Side chains of a minibinder against a krill C-type lectin domain

The binder covers a mixed surface on a C-type lectin domain-containing protein from Meganyctiphanes norvegica. A helix and a neighboring strand and loop present hydrophobic side chains, with charged residues around them. The binder has 78 residues and meets this surface with two helices. All structures and effects on binding described here come from computation, and none has been measured.

Target sequence: MWLLHITLLVSIGLANCECPGENVFEEIAGTCYYFSSDRDETADWQGARTICQDMGSLLGMKVDLSELGAEASCMSDGLLMERIAEKGKLYTWLGGTDSSNEGTWHWASSGRSLSIMDSRWLLGDPNGDQKENCLNAVVIGSYHRSYLNDFTCGSVDYFVCQIL

Starting binder: NDDDIDFSEYSSIDELLPALLDFFKKIQKARQKAAAAIAADPGSAEAKAALAEYQRLSRNKNRELERYRNGEYPQLLQ

The two are predicted to dock like this:
């Protein structure tokens, strides 16, 4: 059914997929993202997650804080992490957490594991601190790159939502 | 109440979505004000009022989303 719907859209419409909410969601490699930095919007991790889910409720779609695929298999994840860095904000919430089981990270929407050996972690992270149970992307200076970082869930950051 | 969001005032999802995103900013500011007041003095009248305002804005948003899901804003379904 998924392939039929995709084929129908391509056969009747524009050369590229349009994301909903004209100028709200941005497409990166076939996936639609909302960057709260574009509207100077910040929240704590749970607040950010609720905002993503509320947008989904309005649009009739599943929307949550962004998650990454398996490291070796997803070109769009590298483009997302680069785009986050291009927005120029030091910290940006993503959908990862270890709140339910300290030291064991997973993506909150899908439940998929996020290995502590994932090469996208900032060197030395996650550091195992029980007070840093939420995942953000941190931008490293002039590298134009962002990395995974464990952070205090009550902190106020920008965030990125994904249509799932 | 002029501080509330009212989905009936919008003609399309394209018009409503930016307005809802702006309303989220109001909710998050109220949440942060409540958190700060509670941290300063959790039993104070200020802390109670700040929490109540955050909850009021959150309930307004939730009710409008529920009414929309129930089909109460047909102009938005196009």
């Amino acid at each position: 059914m998924w392939l039929l719907h995709i084929t129908l859209l391509v056969s009747i419409g524009l050369a590229n997929c349009e994301c909903p909410g004209e100028n709200v969601f941005e497409e990166i490699a076939g996936t639609c993202y909302y960057f709260s930095s574009d509207r100077d919007e910040t929240a704590d991790w749970q607040g950010a997650r609720t905002i993503c889910q509320d947008m989904g409720s309005l649009l009739g779609m599943k929307v949550d804080l962004s998650e990454l695929g398996a490291e070796a298999s997803c070109m769009s994840d590298g483009l997302l992490m680069e785009r986050i860095a291009e927005k120029g904000k030091l910290y940006t919430w993503l959908g990862g957490t270890d709140s339910s089981n300290e030291g064991t990270w997973h993506w909150a929407s899908s439940g998929r594991s996020l290995s502590i050996m994932d090469s996208r972690w900032l060197l030395g992270d996650p550091n195992g601190d029980q007070k840093e149970n939420c995942l953000n992307a941190v931008v490293i200076g002039s590298y134009h790159r962002s990395y995974l970082n464990d952070f205090t869930c009550g902190s106020v950051d920008y965030f990125v939502c994904q249509i799932l | 109440n002029d501080d509330d969001i009212d989905f009936s005032e919008y003609s399309s999802i394209d018009e409503l979505l930016p307005a809802l995103l702006d309303f989220f900013k109001k909710i998050q500011k109220a949440r942060q004000k409540a958190a700060a007041a509670i941290a300063a003095d959790p039993g104070s009248a200020e802390a109670k009022a700040a929490l109540a305002e955050y909850q009021r804005l959150s309930r307004n948003k939730n009710r409008e989303l529920e009414r929309y899901r129930n089909g109460e804003y047909p102009q938005l379904l196009q």

Each step alters the template, meaning the best design so far. Changes such as L21M always refer to the binder.

The first step is L21M/K25Q/Q28I, and the predicted effect is a large decrease in binding. In the template, all three positions lie on the first helix. Leu21 rests against the target's Val24, Tyr34, Arg39 and Met55, Lys25 hydrogen-bonds to the backbone of that arginine, and Gln28 lies on the target's Ala43 and Ile51. The variant cannot be placed reliably, so the responsible change is unknown. The starting design remains the template.

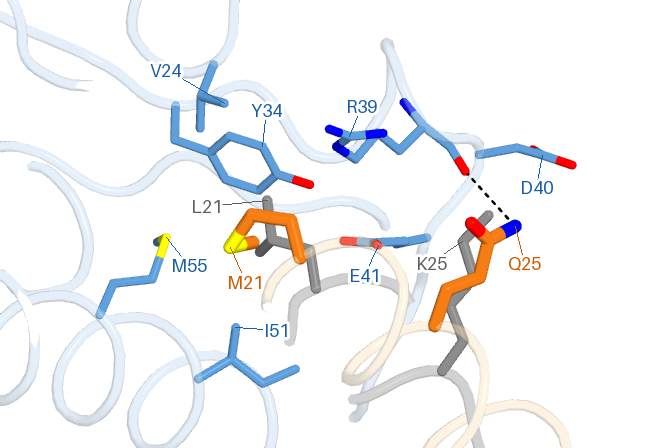
L21M and K25Q near the target's Tyr34, Arg39, Glu41 and Met55, with old side chains gray, new ones orange and target residues blue. In every panel, a dashed line is a polar contact in that particular model; some don't hold up in repeat predictions, and the text doesn't count them.

Swapping in E9K/F24L is expected to make a stronger binder. Leu24, on the first helix, touches the target's Ile51 and Asp54 as phenylalanine did, and nearby Leu20 now reaches the target's Leu58, although Lys25 no longer leans on the target's Arg39. The smaller side chain may let the helix settle more closely. Loop position 9 makes no lasting contact, but its charge reversal could also contribute. Both changes enter the template.

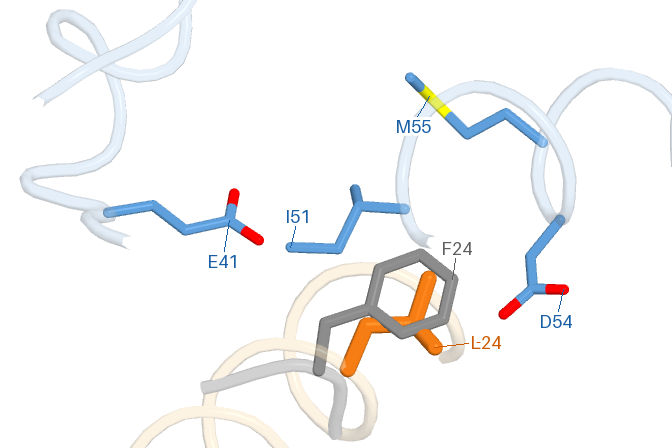
F24L beside the target's Ile51, Asp54 and Met55.

With A50L/L77Y, predicted binding stays about where it was. Position 50 is on the second helix and position 77 is in the tail. Neither holds a contact with the target before or after, which plausibly explains the indifference to larger side chains. The template is unchanged.

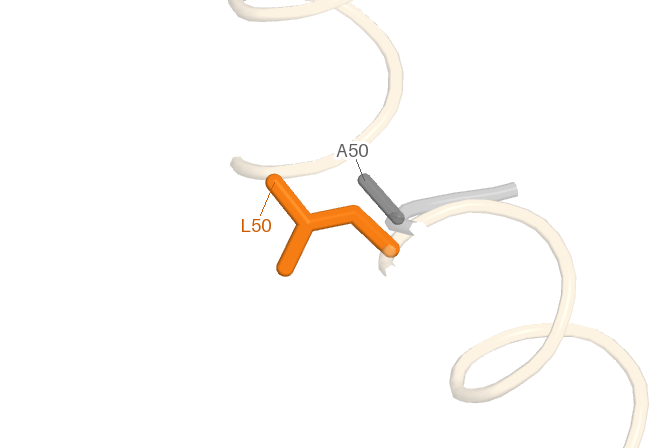
A50L, with no target residue close enough to be drawn.

Against the template, L20V/L21H/L65K ranks far lower for predicted binding. Leu20 had touched the target's Leu58, Leu21 its Tyr34, Arg39 and Met55, and Leu65, from the second helix, its Asp54, Ser57 and Leu58. The variant has no dependable bound position. Shortening one leucine and making the others polar or charged probably removes too much hydrophobic surface, and the changes are dropped.

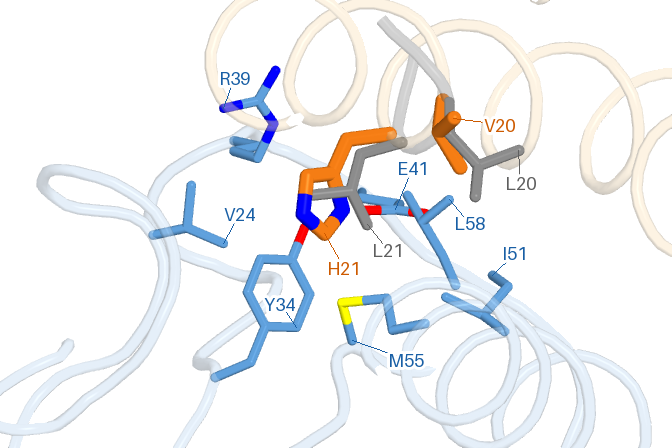
L21H and L20V, laid onto the earlier design's pose, near the target's Tyr34, Arg39, Met55 and Leu58.

For A50L/S58T/Y68H, the computed change in binding is an increase. All three lie on the second helix, but only position 68 meets the target. Histidine, like tyrosine, lies against the target's Leu58 and hydrogen-bonds to its backbone, now with a smaller ring. Elsewhere, Leu17 gains contact with the target's Phe25. The benefit cannot be assigned to one change, and all three are carried forward.

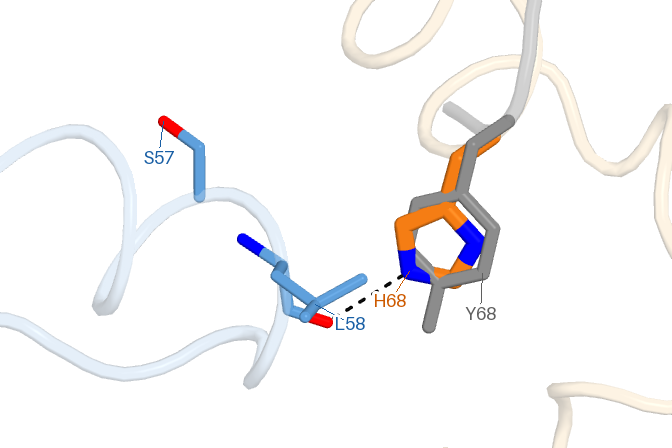
Y68H beside the target's Ser57 and Leu58.

Introducing R31K/R69K should leave an about equally good binder. Lys31, on the first helix, retains the salt bridge that arginine made with the target's Asp44, while position 69 on the second helix has no persistent partner. Either positive side chain appears to serve. The template keeps its arginines.

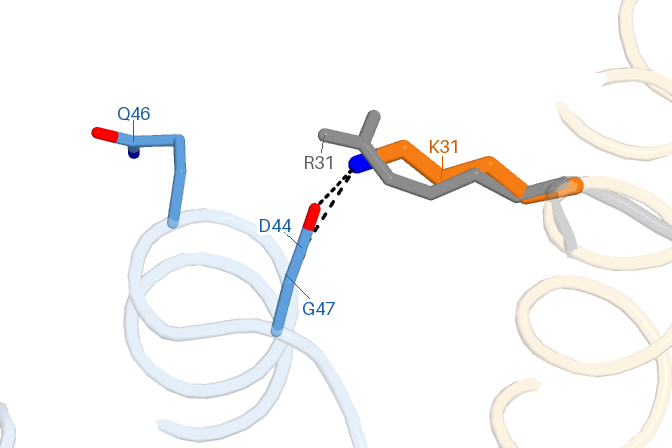
R31K near the target's Asp44, Gln46 and Gly47.

When it comes to L16F/Q28R/K61R, modelled binding gets much worse. In the template, Leu16 touches the target's Leu58, Gln28 fits against its Ala43, Gly47 and Ile51, and Lys61 on the second helix pairs with its Asp54. Every replacement is larger, and glycine and alanine allow a close approach that arginine might obstruct. This is conjecture, since no reliable complex emerges. The variant is set aside.

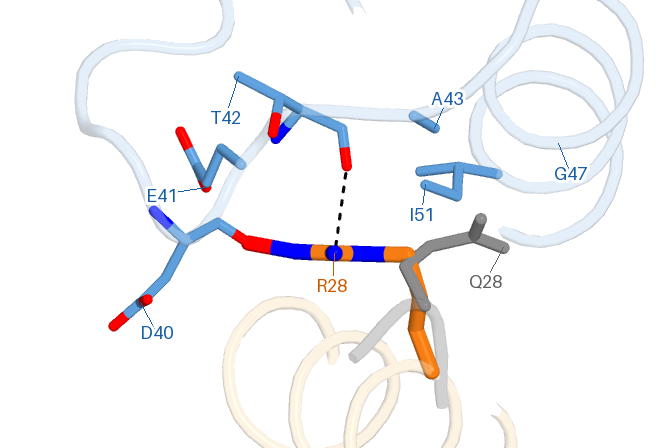
Q28R near the target's Ala43, Gly47 and Ile51.

The L17A/L21F variant falls far below the template in predicted binding. Leu17, on the first helix, had covered the target's Val24, Phe25, Met55 and Leu58, whereas alanine only grazes the site. Phe21 keeps leucine's partners and spreads onto the target's Val24, Phe25 and Ile51. Other contacts shift too, with the binder's Phe7 reaching the target's Leu58 and Gln32 leaving its Val156. A larger neighbor apparently does not make up for the missing leucine, and may itself disturb the fit. Neither change is kept.

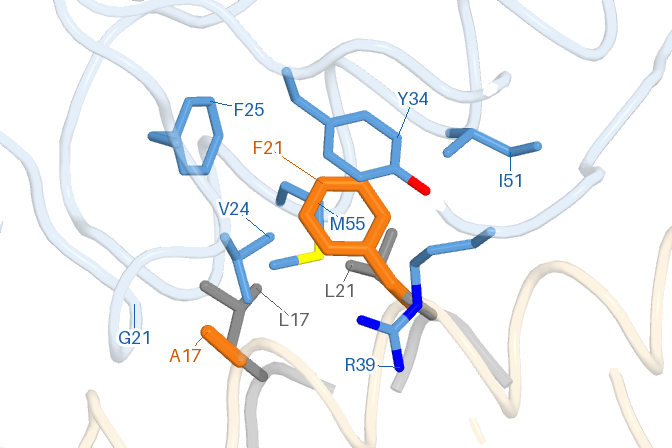
L21F and L17A among the target's Val24, Phe25, Tyr34 and Met55.

The prediction for L21W/L65F is a large decrease in binding. Aromatic rings replace the leucines that lay against the target's Met55 and Leu58, respectively, and the binder no longer finds a convincing position. Both replacements are hydrophobic, so size or shape is the likelier difficulty. The template stands.

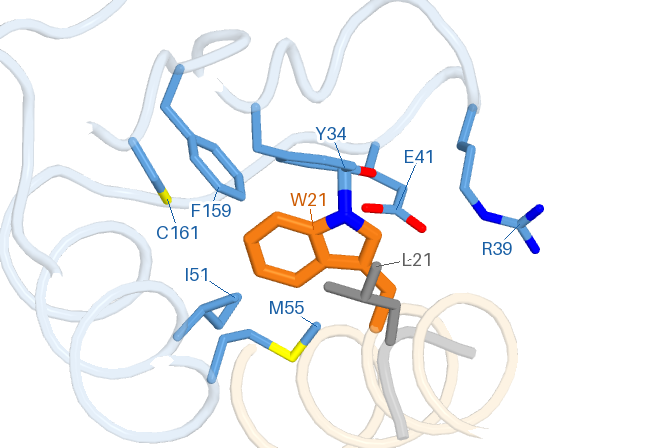
L21W near the target's Tyr34, Arg39, Ile51 and Met55.

Substituting D14I/L17Y is expected to give a much weaker binder. Asp14, on the first helix, only brushed the target's Gly21 and Glu22, and isoleucine makes no lasting contact. Tyr17 touches the target's Gly21, Val24 and Leu59 but gives up Phe25, Met55 and Leu58, suggesting that the ring cannot sit where leucine did. The binder's Lys25 also loses its hold on the target's Arg39 backbone and Glu41. The changes are discarded.

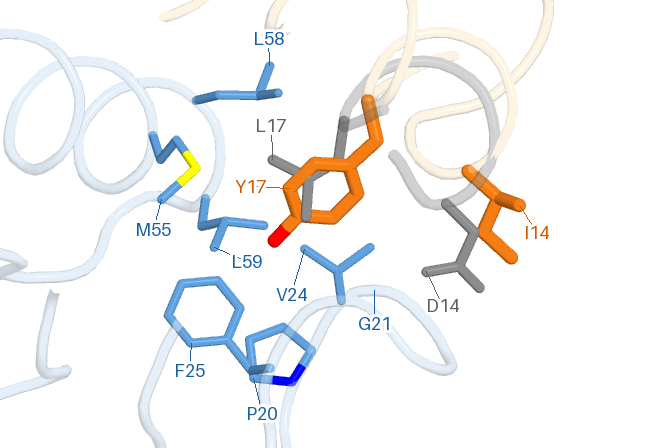
L17Y and D14I near the target's Gly21, Val24, Phe25 and Leu59.

With L21M/L65F/R69Q, predicted binding gets far worse. Met21 and Phe65 keep the partners of the leucines they replace, and position 69 stays out of contact. The losses appear elsewhere: the binder's Ile13 and His68 both leave the target's Leu58, and the histidine's hydrogen bond goes too. The ring at 65 may push these neighbors away, though methionine cannot be cleared of a role. The template is retained.

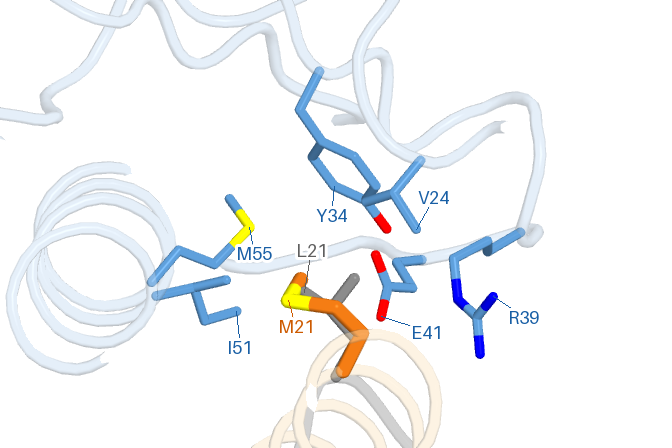
L21M near the target's Tyr34, Arg39 and Met55.

Compared with the template, L24K/Q28E/R69Y ranks much lower for computed binding. Lys24 keeps leucine's contacts and adds a salt bridge to the target's Asp54, while Tyr69 has no steady partner. Glu28, however, loses the target's Gly47 and Ile51 and only skims its Thr42 and Ala43. Farther along the helix, Arg31 and Gln32 part from the target's Asp44 and Val156. A negative charge near this acidic loop is a plausible cause, and the new salt bridge does not rescue the variant, which is dropped.

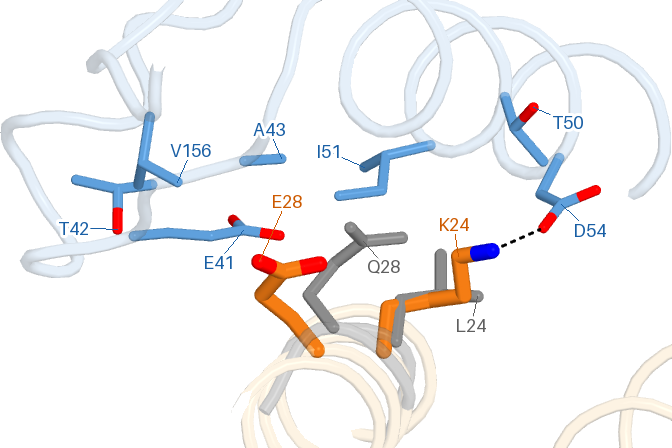
L24K and Q28E near the target's Glu41, Ala43, Ile51 and Asp54.

For D14A/L20Y/K61N, the predicted change in binding is essentially none. Ala14 has no steady contact, Tyr20 adds the target's Asp54 to its contact with Leu58, and Asn61 replaces the salt bridge to that aspartate with a hydrogen bond. The binder's Phe7 gains a contact, while Leu17, Lys25 and Gln28 each lose some hold. These positions seem tolerant, or gains and losses cancel. The template stays as it is.

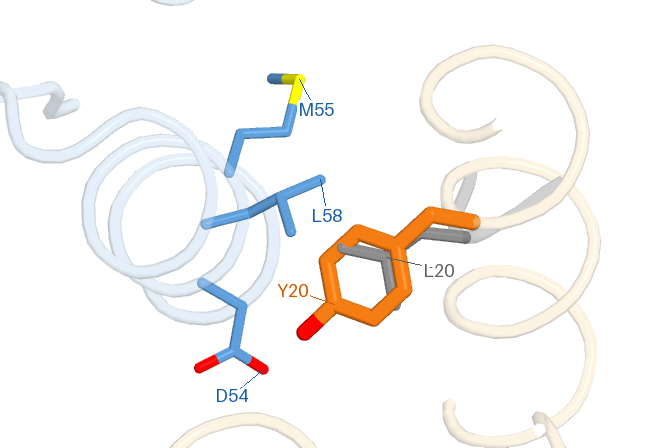
L20Y beside the target's Asp54, Met55 and Leu58.

Swapping in L24F/H68L is predicted to leave a far weaker binder. Leu68 still touches the target's Leu58 but cannot hydrogen-bond to its backbone. Phe24 keeps leucine's partners, yet Leu17 leaves the target's Phe25 and Gln28 leaves its Gly47. The result fits both a preference for leucine at 24 and a useful hydrogen bond at 68, without separating them. Neither change is adopted.

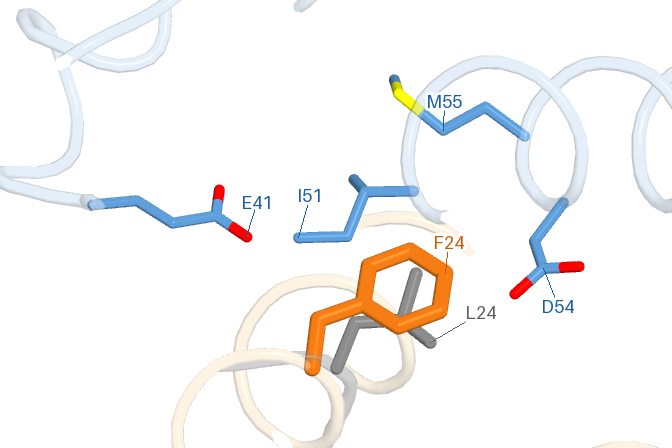
L24F beside the target's Ile51, Asp54 and Met55.

With R31K/L77Y, modelled binding gets better. Lys31 preserves the salt bridge to the target's Asp44, and Tyr77 just reaches its Leu58 from the tail. Each change appeared earlier in a different pairing with no clear effect, and these contacts do little to explain the gain. Both join the template.

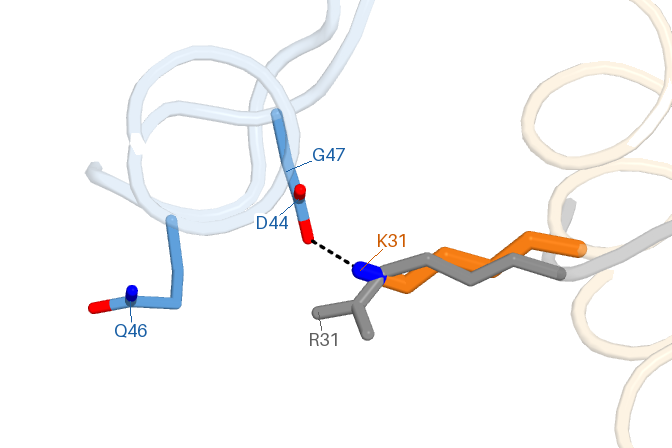
R31K near the target's Asp44 and Gly47.

The L20A/L21Y/Q32L variant ranks far below the template for predicted binding. It trims a side chain that touched the target's Leu58, puts a large ring where leucine met its Tyr34, Arg39 and Met55, and replaces the glutamine lying on its Val156. No trustworthy complex results. Crowding at 21 would agree with the other aromatic replacements there, but is not established. The variant is not kept.

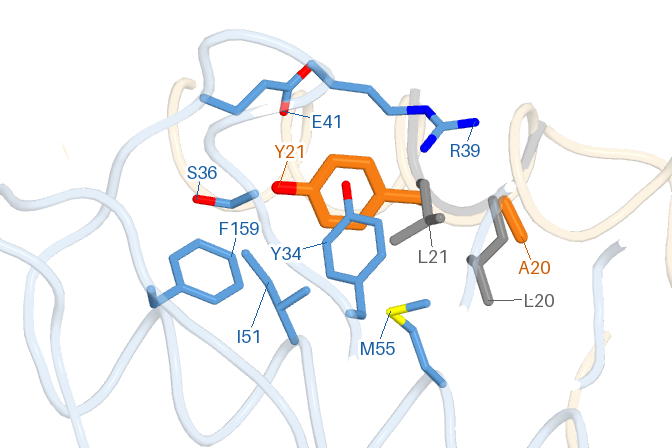
L21Y and L20A near the target's Tyr34, Arg39, Ile51 and Met55.

For I13L/L17Q/L24A, the computed effect is a large decrease in binding. Leu13 stays on the target's Leu58, as isoleucine did. Polar Gln17 touches the target's Met55 and Leu59 but abandons Val24, Phe25 and Leu58, and Ala24 keeps Ile51 while falling short of Asp54. New contacts from the binder's Phe7 and Leu20 apparently cannot replace this hydrophobic packing. The template is unchanged.

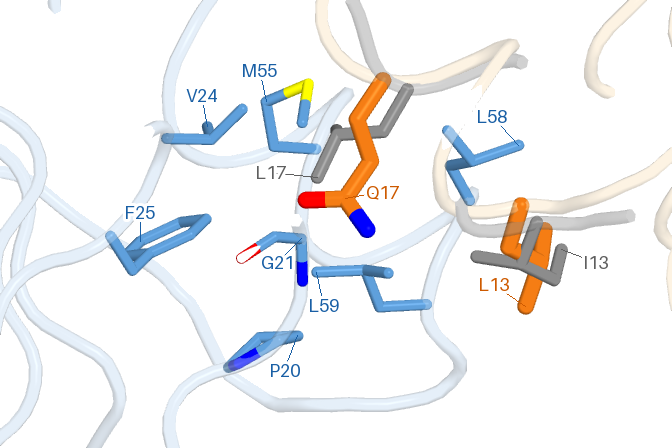
L17Q and I13L near the target's Val24, Phe25, Met55 and Leu58.

The best design carries E9K/F24L/R31K/A50L/S58T/Y68H/L77Y. It is predicted to bind far better than the starting design, and its interface is modelled with confidence.

Final binder: NDDDIDFSKYSSIDELLPALLDFLKKIQKAKQKAAAAIAADPGSAEAKALLAEYQRLTRNKNRELERHRNGEYPQLYQ

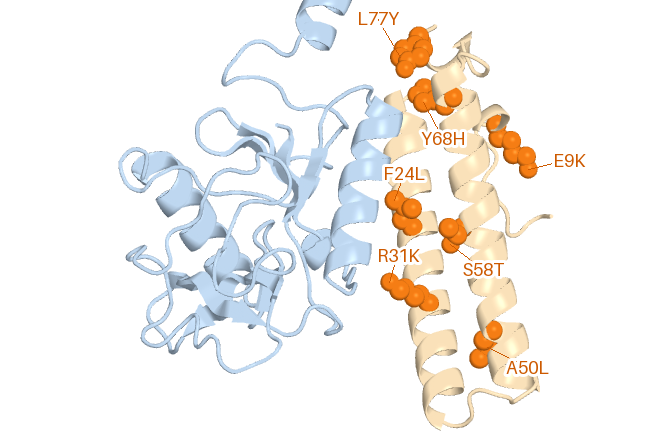
The whole final complex, with the target pale blue, the binder pale orange and side chains that differ from the start as orange spheres.

On this target, the predictions favor a row of medium-sized aliphatic side chains along the binder's first helix. Leu17 covers the target's Val24, Phe25, Met55 and Leu58, Leu21 meets its Tyr34, Arg39 and Met55, and Leu24 lies on its Ile51 and Asp54. Every variant replacing one of these leucines is predicted to bind much worse, although each carries other changes too. The binder's Ile13, Leu16, Leu20 and Leu65 surround the target's Leu58, and position 20 can also accommodate tyrosine.

Around this core, the predictions favor a hydrogen-bonding ring at binder position 68, neutral glutamine at 28 and a positive charge at 31 facing the target's Asp44. The best design also keeps Asp22 and Lys25 on the target's Arg39 and Lys61 on its Asp54, though asparagine at 61 appears tolerable. They weigh against aromatic bulk at 17, 21 and 65, small or polar replacements for the central leucines, and a charge of either sign at 28.